The antibody Fv in this run covers a patch of β-strands and adjoining loops on a Choice-of-anchor D domain-containing protein from Flavobterium. The surface mixes acidic side chains with serines, threonines and a few hydrophobic residues.

Target sequence: MVQSGFVSLPFTEDDSTTIEDVTSLTISNYGTTALTVSVNGVPRTVPAFNADIGVPFGSFNIPGDGTATAKLEIKFAFVGGTGNAILDYRKLIHPLNC

Starting design: VH: QVQLQESGPGLVKPSETLSLTCTVSGFSLTFYSIHWVRQAPGKGLEWLGVIRISGRTRYNTPFTSRLTISVDTSKNQFSLKLSSVTAADTAVYYCARYESQAFDHWGQGTLVTVSS VL: EIVLTQSPDFQSVTPKEKVTITCRASQSVDHLLHWYQQKPDQSPKLLIKHISESISGIPSRFSGSGSGTDFTLTINSLEAEDAATYYCQQNDNFPLTFGQGTKLEIK

Predicted complex (target, then binder):
Amino acid sequence: MVQSGFVSLPFTEDDSTTIEDVTSLTISNYGTTALTVSVNGVPRTVPAFNADIGVPFGSFNIPGDGTATAKLEIKFAFVGGTGNAILDYRKLIHPLNC
Amino acid sequence: QVQLQESGPGLVKPSETLSLTCTVSGFSLTFYSIHWVRQAPGKGLEWLGVIRISGRTRYNTPFTSRLTISVDTSKNQFSLKLSSVTAADTAVYYCARYESQAFDHWGQGTLVTVSS
Amino acid sequence: EIVLTQSPDFQSVTPKEKVTITCRASQSVDHLLHWYQQKPDQSPKLLIKHISESISGIPSRFSGSGSGTDFTLTINSLEAEDAATYYCQQNDNFPLTFGQGTKLEIK
Repeated sequence: MVQSGFVSLPFTEDDSTTIEDVTSLTISNYGTTALTVSVNGVPRTVPAFNADIGVPFGSFNIPGDGTATAKLEIKFAFVGGTGNAILDYRKLIHPLNC
Repeated sequence: QVQLQESGPGLVKPSETLSLTCTVSGFSLTFYSIHWVRQAPGKGLEWLGVIRISGRTRYNTPFTSRLTISVDTSKNQFSLKLSSVTAADTAVYYCARYESQAFDHWGQGTLVTVSS
Repeated sequence: EIVLTQSPDFQSVTPKEKVTITCRASQSVDHLLHWYQQKPDQSPKLLIKHISESISGIPSRFSGSGSGTDFTLTINSLEAEDAATYYCQQNDNFPLTFGQGTKLEIK
């Protein structure tokens, strides 16, 4: 029997993480500084929250498709070296028999 | 395979500068940061500081005036210098790889004794 | 600075028994709390990260739990090789800090 888990991790400075058996993820930038997230070496920008124009926090999302898991190497790089981001992901859990 | 190895002098005189090197292999220095941690004989672990993948450093408060951490990426080497040492700086010094907010690999450690 | 206080400082234990070690933080460190094992004359070894996340190669008898300021490392059915000193560690806020350690010995 295969089950899905959920993990939530905060990141407030430049950092990296390797996560495994990932079925879906969201990275949200709640800070006021821009964030570059590299996933398996490929960068993209997650824009900062901007209250002045009513823009909510930026996010990057890999939606689940119900069929595959991944090993992801994720690097967080904030403009200025600090920020406020959250990594949320679902993962496959390999339980023992009931 | 991930390897970290500390090296340096085993004995340093009081008031001098302790200088250590951590040589690494088996992982990318653009993805992983290295922290320094020490352990006085018979005591617990004390975090000293980090050089992050961006090259920015951060030091534990008591060490901000005495500690310098640097990296030479062409040599896969991290360096630690601690100036004005006293007997209180006698410890085993470790370098440790920081990944997923924890220290997943540690060097074997090197004992530094501060004595005349 | 976040102070981590472990209890007990020392415990003499019998093989096959359940052992619990506690770690109390001076302020919340939720999710950013990790456990290490250090055997004599060896480097620390990561046992549990993010309170309860298993590490590949670590026996399943090691588990972690807790939230907020109160955390527990549990060793179900202690083995002789588990004699070591155990440390909790937080990285919720700089400076990174460790607990003072809990030494386990086998009776």

Every structure and every verdict on binding here comes from a prediction of the interface, and none is measured. Numbering is sequential along each chain. Binder residues are marked VH or VL, and unmarked residues are the target's.

The first variant combines VH Y32P, VH I53V and VL H50I. VH Tyr32 grazes Ser16, Thr18 and Glu73, VH Ile53 rests on Lys75, and VL His50 on Leu9. Computed binding goes down sharply. No reliable pose emerges, though proline may distort CDR-H1.

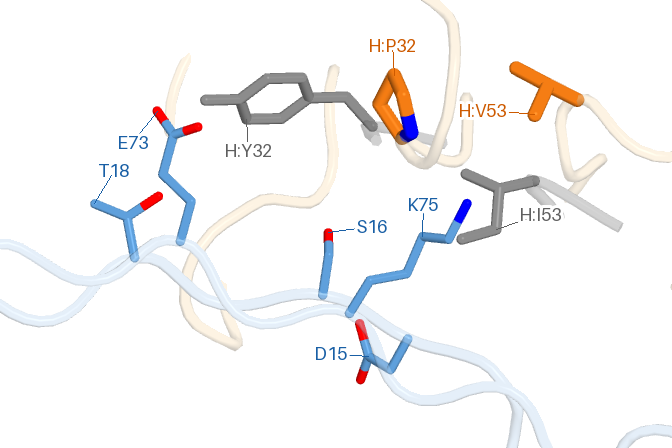
VH I53V and Y32P are laid onto the earlier pose near Ser16 and Lys75, with old side chains gray, new ones orange and target residues blue. Each close-up shows one of several predicted models, with close polar atoms joined by dashes; the text follows the consensus of the predictions, so the two can differ.

Next come VH F31S, R52F and Q101D. VH Phe31 lies against Ser16, Thr17 and Glu73 through Lys75, VH Arg52 pairs with Glu13, and VH Gln101 touches Pro10 and Phe11. The predicted loss is large, and the binder cannot be placed confidently. Removing a positive charge while adding a negative one plausibly suits this acidic patch poorly.

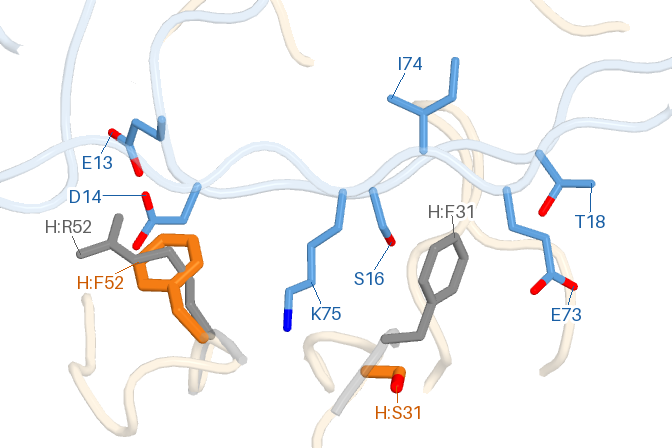
VH F31S and R52F are laid onto the earlier pose near Glu13, Ser16 and Lys75.

VH R52K, R58K and S100T replace two arginines salt-bridged to Glu13 and a serine hydrogen-bonded to Thr17 and the Thr18 backbone. Predicted binding is essentially unchanged, so the starting design stays. Both lysines keep the salt bridges, and threonine keeps the hydrogen bonds while adding a backbone bond to Ser16. The chemistry is largely conserved, which probably explains the tie.

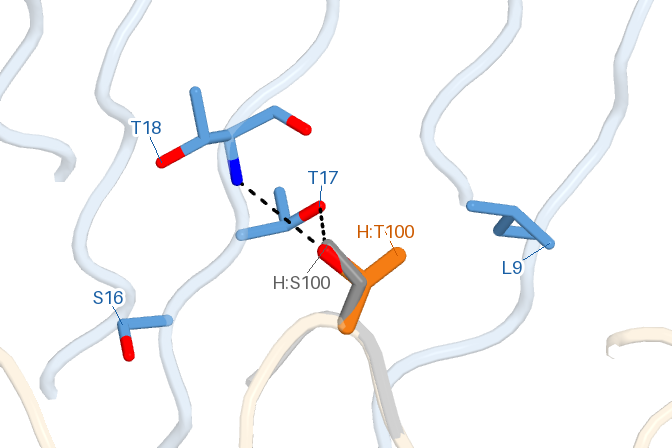
VH S100T is shown with Leu9, Ser16, Thr17 and Thr18.

Another variant carries VH F31S, R56S and S100Y. VH Phe31 spans the strands around Ser16 and Lys75, VH Arg56 pairs with Asp14 and touches Gly81, and VH Ser100 bonds to Thr17 and Thr18. Computed binding goes up, making this the best design so far. The pose shifts: VH Tyr100 lies against Leu9 and Phe11, its backbone bonding to Asp15 and Ser16. VH Ser31 keeps only the backbone bond to Ser16, VH Ser56 has no steady partner, and VH Arg52 picks up Asp14. The new hydrophobic contact and the resettled loops may both contribute.

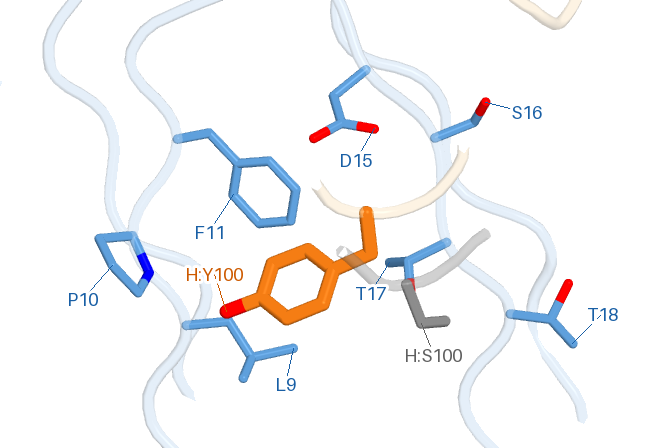
VH S100Y is shown with Leu9, Phe11, Asp15 and Ser16.

On that background come VH S31F, R52Y and I53P. VH Ser31 bonds to Ser16, VH Arg52 bridges Glu13 and Asp14, and VH Ile53 touches Asp14, Asp15 and Lys75, with a backbone bond to Asp14. The set is predicted to destabilize the complex greatly. Phenylalanine recovers its old contacts and tyrosine bonds to Glu13, but VH positions 53 and 54 lose their bonds to Asp14. Proline, lacking an amide hydrogen, is a reasonable suspect.

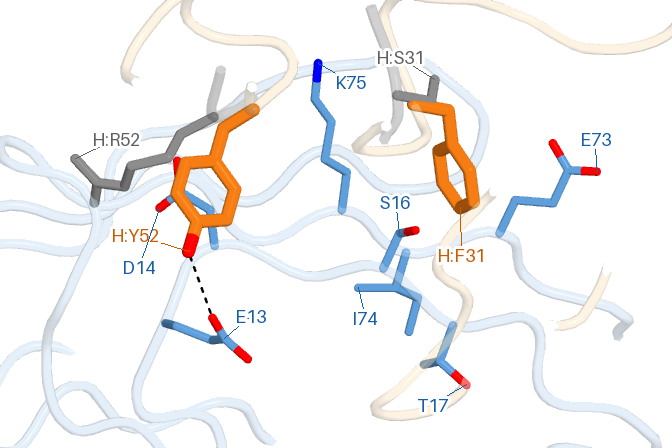
VH S31F and R52Y are shown with Glu13, Asp14, Ser16 and Lys75.

VH T30A, S33M and R58E change a threonine whose backbone bonds to Lys75, a serine grazing Asp14, and an arginine engaging Glu13 and Thr82. Predicted binding is much reduced. Methionine reaches Asp14, but alanine only brushes Lys75, glutamate finds no lasting contact, and VH Arg52 loses its Asp14 salt bridge. Repulsion from Glu13 and crowding by methionine are both plausible.

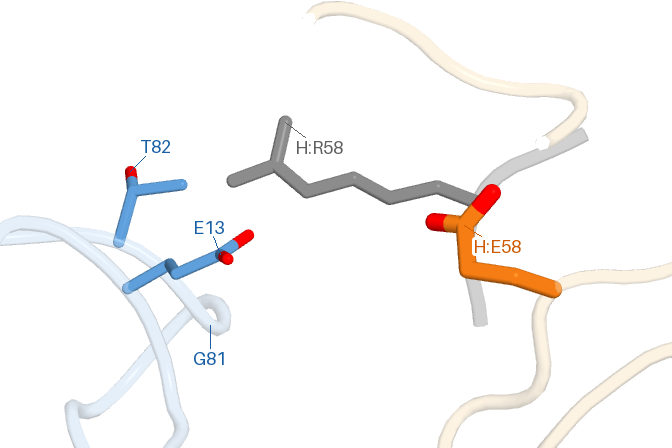
VH R58E is shown with Glu13, Gly81 and Thr82.

In VH R52Y, E99H and Q101W, the outgoing arginine holds Glu13 and Asp14, the glutamate skims Asp15 through Thr18, and the glutamine bonds to Pro10 and Asp15. The result is a large predicted loss. With no dependable pose, it is only a guess that tryptophan is too bulky here.

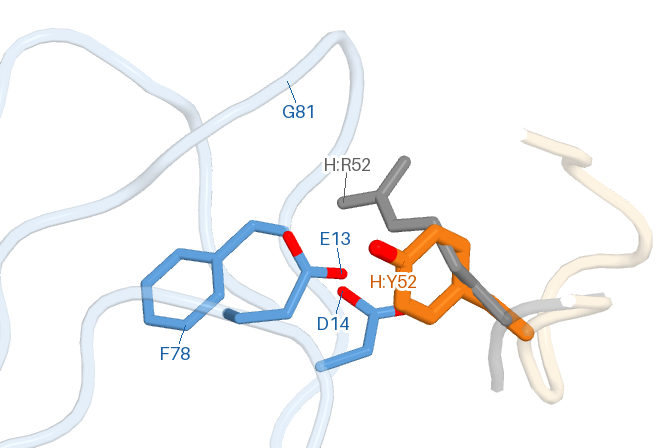
VH R52Y is laid onto the earlier pose near Glu13, Asp14, Phe78 and Gly81.

VH Y98H, Y100L and Q101F all fall in CDR-H3, where VH Tyr98 leans on Asp15, VH Tyr100 covers Leu9 and Phe11, and VH Gln101 bonds to the Pro10 backbone. Computed binding goes down steeply, and the pose is uncertain. Phenylalanine cannot make glutamine's side-chain hydrogen bond, which may be part of the cost.

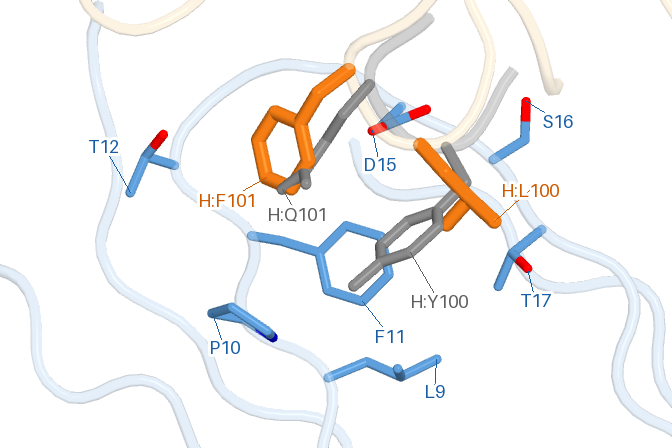
VH Y100L and Q101F are laid onto the earlier pose near Leu9, Pro10, Phe11 and Asp15.

With VH S54T, Y98N and E99K, the mutations replace a serine bonded to Asp14, the tyrosine against Asp15 and the loosely engaged glutamate. Predicted binding is greatly reduced. There are no trustworthy contacts to explain it, but adding positive charge is evidently no guarantee against this acidic surface.

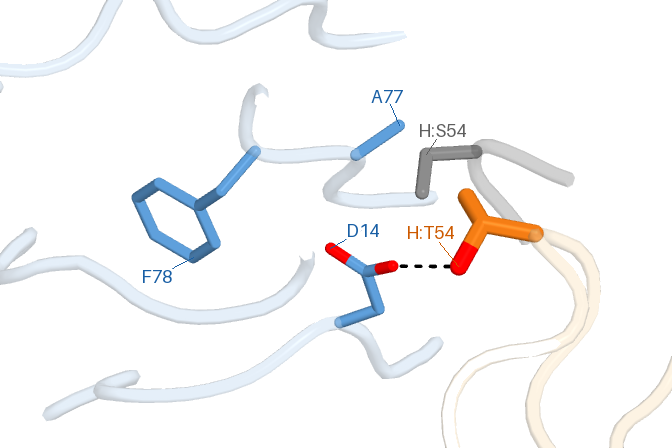
VH S54T is shown with Asp14, Ala77 and Phe78.

VH S31D, R52K and E99Y alter the serine bonded to Ser16, the arginine bridging Glu13 and Asp14, and the glutamate near Thr17. A large predicted loss follows, without a convincing pose. Lysine was tolerated earlier, but in the shifted arrangement it might not reproduce arginine's wider network, which includes the Phe78 and Gly81 backbones.

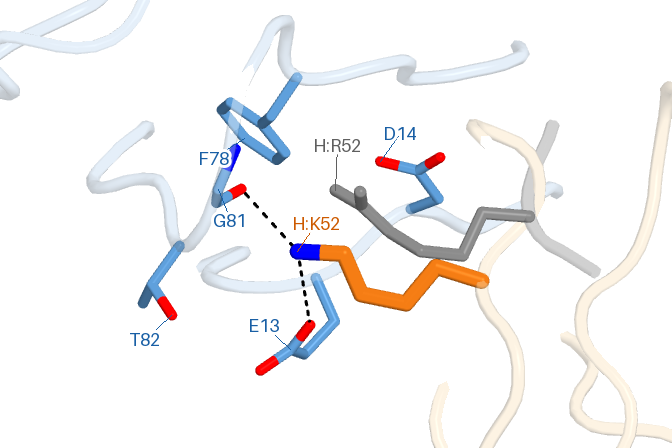
VH R52K is shown with Glu13, Asp14, Phe78 and Gly81.

Then come VH S31T, S54G and Y100R, at positions touching Ser16, Asp14 and the Leu9–Phe11 patch, respectively. They are predicted to destabilize the complex severely. No pose is reliable, though glycine removes a hydroxyl that bonded to Asp14 and may loosen CDR-H2.

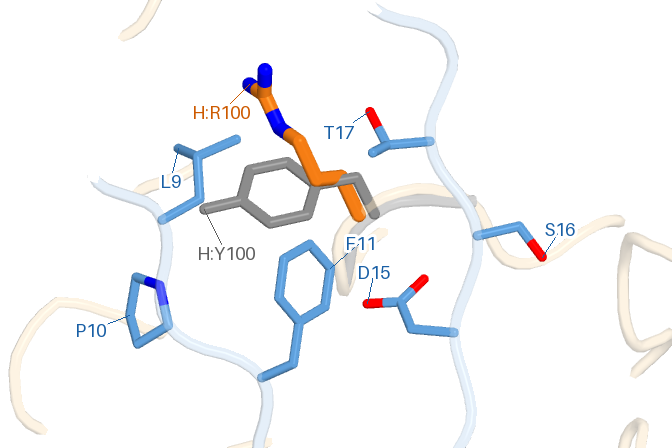
VH Y100R is shown with Leu9, Phe11, Asp15 and Ser16.

VH S31A, Y32N and Y98A shrink two residues that contact Ser16 and one that rests on Asp15. Computed binding goes far down, leaving the binder's placement unresolved. Losing both aromatic rings may leave this strand poorly supported.

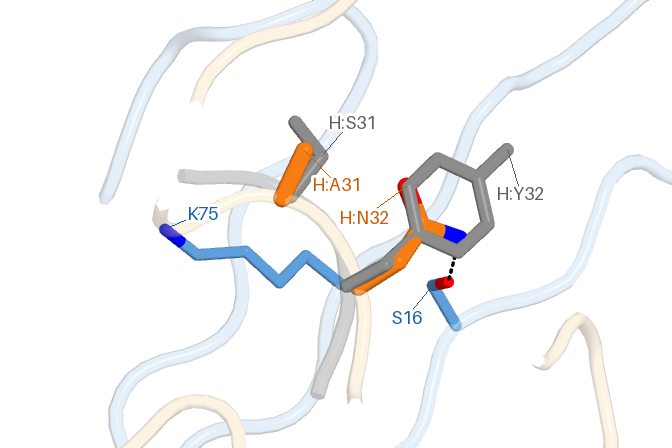
VH S31A and Y32N are shown with Ser16 and Lys75.

VH R52Y, E99H and Y100S replace the arginine on Glu13 and Asp14, the glutamate skimming Asp15 through Thr18, and the tyrosine over Leu9 and Phe11. Predicted binding is improved, and this becomes the best design so far. VH Tyr52 bonds to Glu13 and lies against Asp14, Gly81 and Thr82, VH His99 settles on Ser16 and Thr17, and VH Ser100 bonds to Thr17. VH Ser54 and VH Ser56 reach the Gly81 and Gly80 backbones, although VH Arg58 loses its salt bridge. A closer fit seems to outweigh the lost charge pairs. Since VH R52Y and E99H fared badly alongside VH Tyr100 and VH Trp101, the neighboring CDR-H3 residues appear to matter.

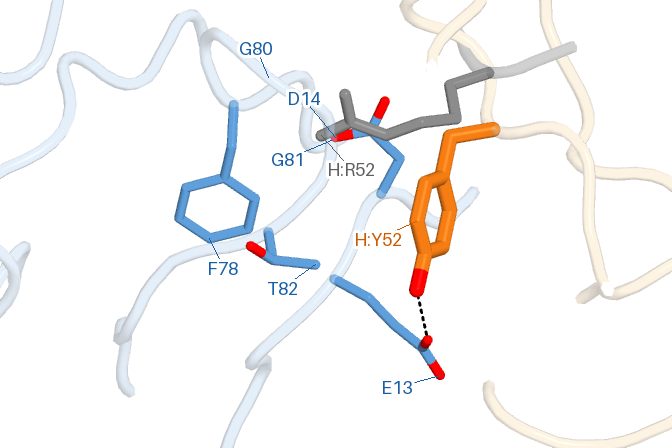
VH R52Y is shown with Glu13, Asp14, Gly81 and Thr82.

From there, a variant introduces VH Y52W, VH H99Q and VL H31Y. The old tyrosine sits between Glu13 and Gly81, VH His99 rests on Ser16 and Thr17, and VL His31 hardly reaches Ser8. The outcome is a predicted loss. Tryptophan keeps the same partners and VL Tyr31 meets Pro10, but glutamine only skims the strand, so losing histidine's packing is a likely contributor.

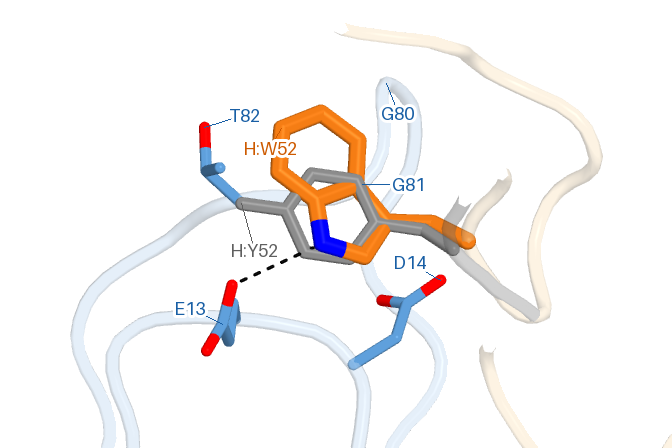
VH Y52W is shown with Glu13, Asp14, Gly81 and Thr82.

VH S33R, I53K and H99S change the serine near Asp14, the isoleucine against Asp14, Asp15 and Lys75, and the histidine on Ser16 and Thr17. Computed binding goes down heavily. In a shifted pose, lysine pairs with Asp14 and serine bonds to the Ser16 backbone, but arginine scarcely engages and VH Tyr52 loses its Glu13 bond. The long side chains may push CDR-H2 out of register.

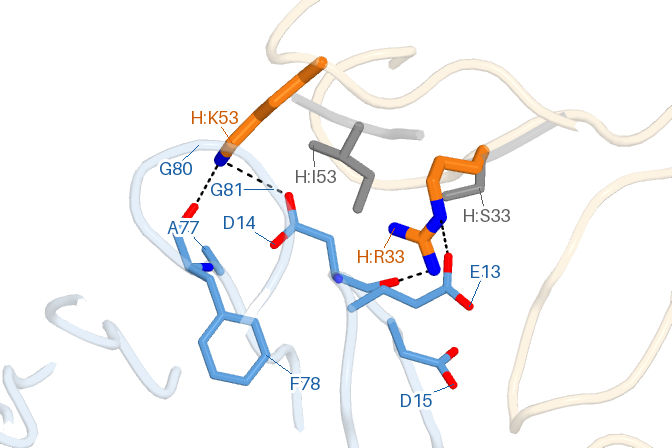
VH I53K and S33R are shown near Glu13, Asp14 and Phe78, with the old binder laid onto the new pose.

VH Y52R, R58H and Y98E replace two tyrosines bonded to Glu13 and an arginine that grazes Thr82. Predicted binding is strongly reduced. The pose moves, with VH Arg52 bridging Glu13 and Asp15 and VH His58 bonding to Glu13, while VH Ile53 loses its Asp14 bond. VH Glu98 sits close to Asp15, where repulsion probably works against the new pairs.

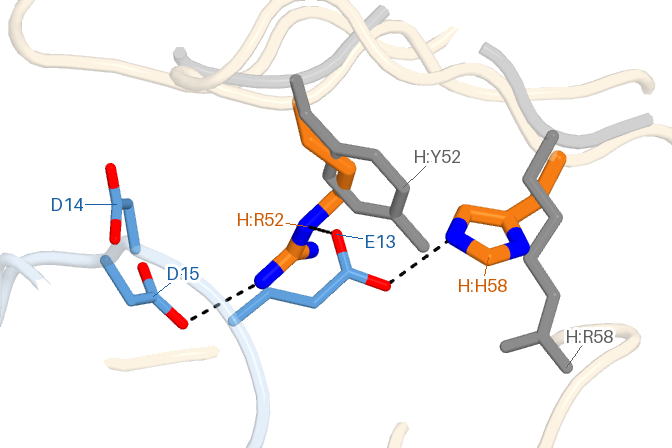
VH Y52R and R58H are shown near Glu13, Asp14 and Asp15, with the old binder laid onto the new pose.

The best design overall carries VH F31S, R52Y, R56S and E99H, with VH position 100 back at serine and VL unchanged. It shows a large predicted gain over the start, though confidence in its modelled interface is only moderate.

Final design: VH: QVQLQESGPGLVKPSETLSLTCTVSGFSLTSYSIHWVRQAPGKGLEWLGVIYISGSTRYNTPFTSRLTISVDTSKNQFSLKLSSVTAADTAVYYCARYHSQAFDHWGQGTLVTVSS VL: EIVLTQSPDFQSVTPKEKVTITCRASQSVDHLLHWYQQKPDQSPKLLIKHISESISGIPSRFSGSGSGTDFTLTINSLEAEDAATYYCQQNDNFPLTFGQGTKLEIK

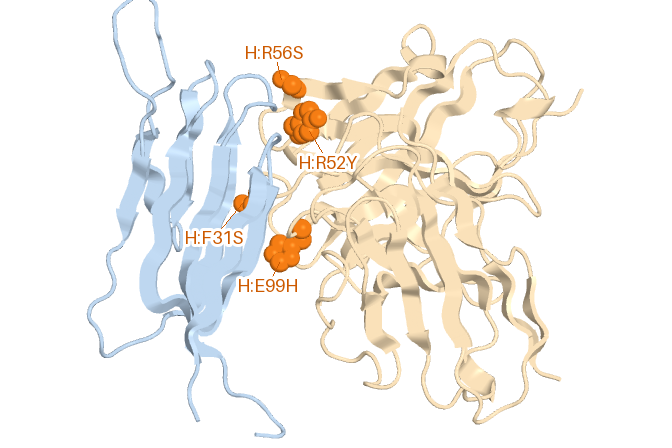
The whole final complex is shown with the target pale blue, the binder pale orange and side chains that differ from the start as orange spheres.

The predictions favor a binder that follows the target from Glu13 to Thr17 with hydrogen bonds and close packing, with no need for salt bridges. In CDR-H2, that means an aromatic hydrogen-bond donor at VH 52 for Glu13, isoleucine at VH 53 against Asp14, Asp15 and Lys75, and small hydroxyl side chains at VH 54 and 56 for Asp14 and the Gly80–Gly81 backbone. In CDR-H3, they favor VH Tyr98 on Glu13 and Asp15, VH His99 and VH Ser100 along Ser16 and Thr17, and VH Gln101 reaching Pro10 and Phe11. VH Ser31 and VH Tyr32 complete the hold on Ser16.

They disfavor proline at VH 32 or 53, new acidic residues facing the target's carboxylates, long side chains at VH 33, and replacing VH Ser54, VH Tyr98 or VH Gln101. Because every mutation came with others, each of these preferences is an inference from combinations.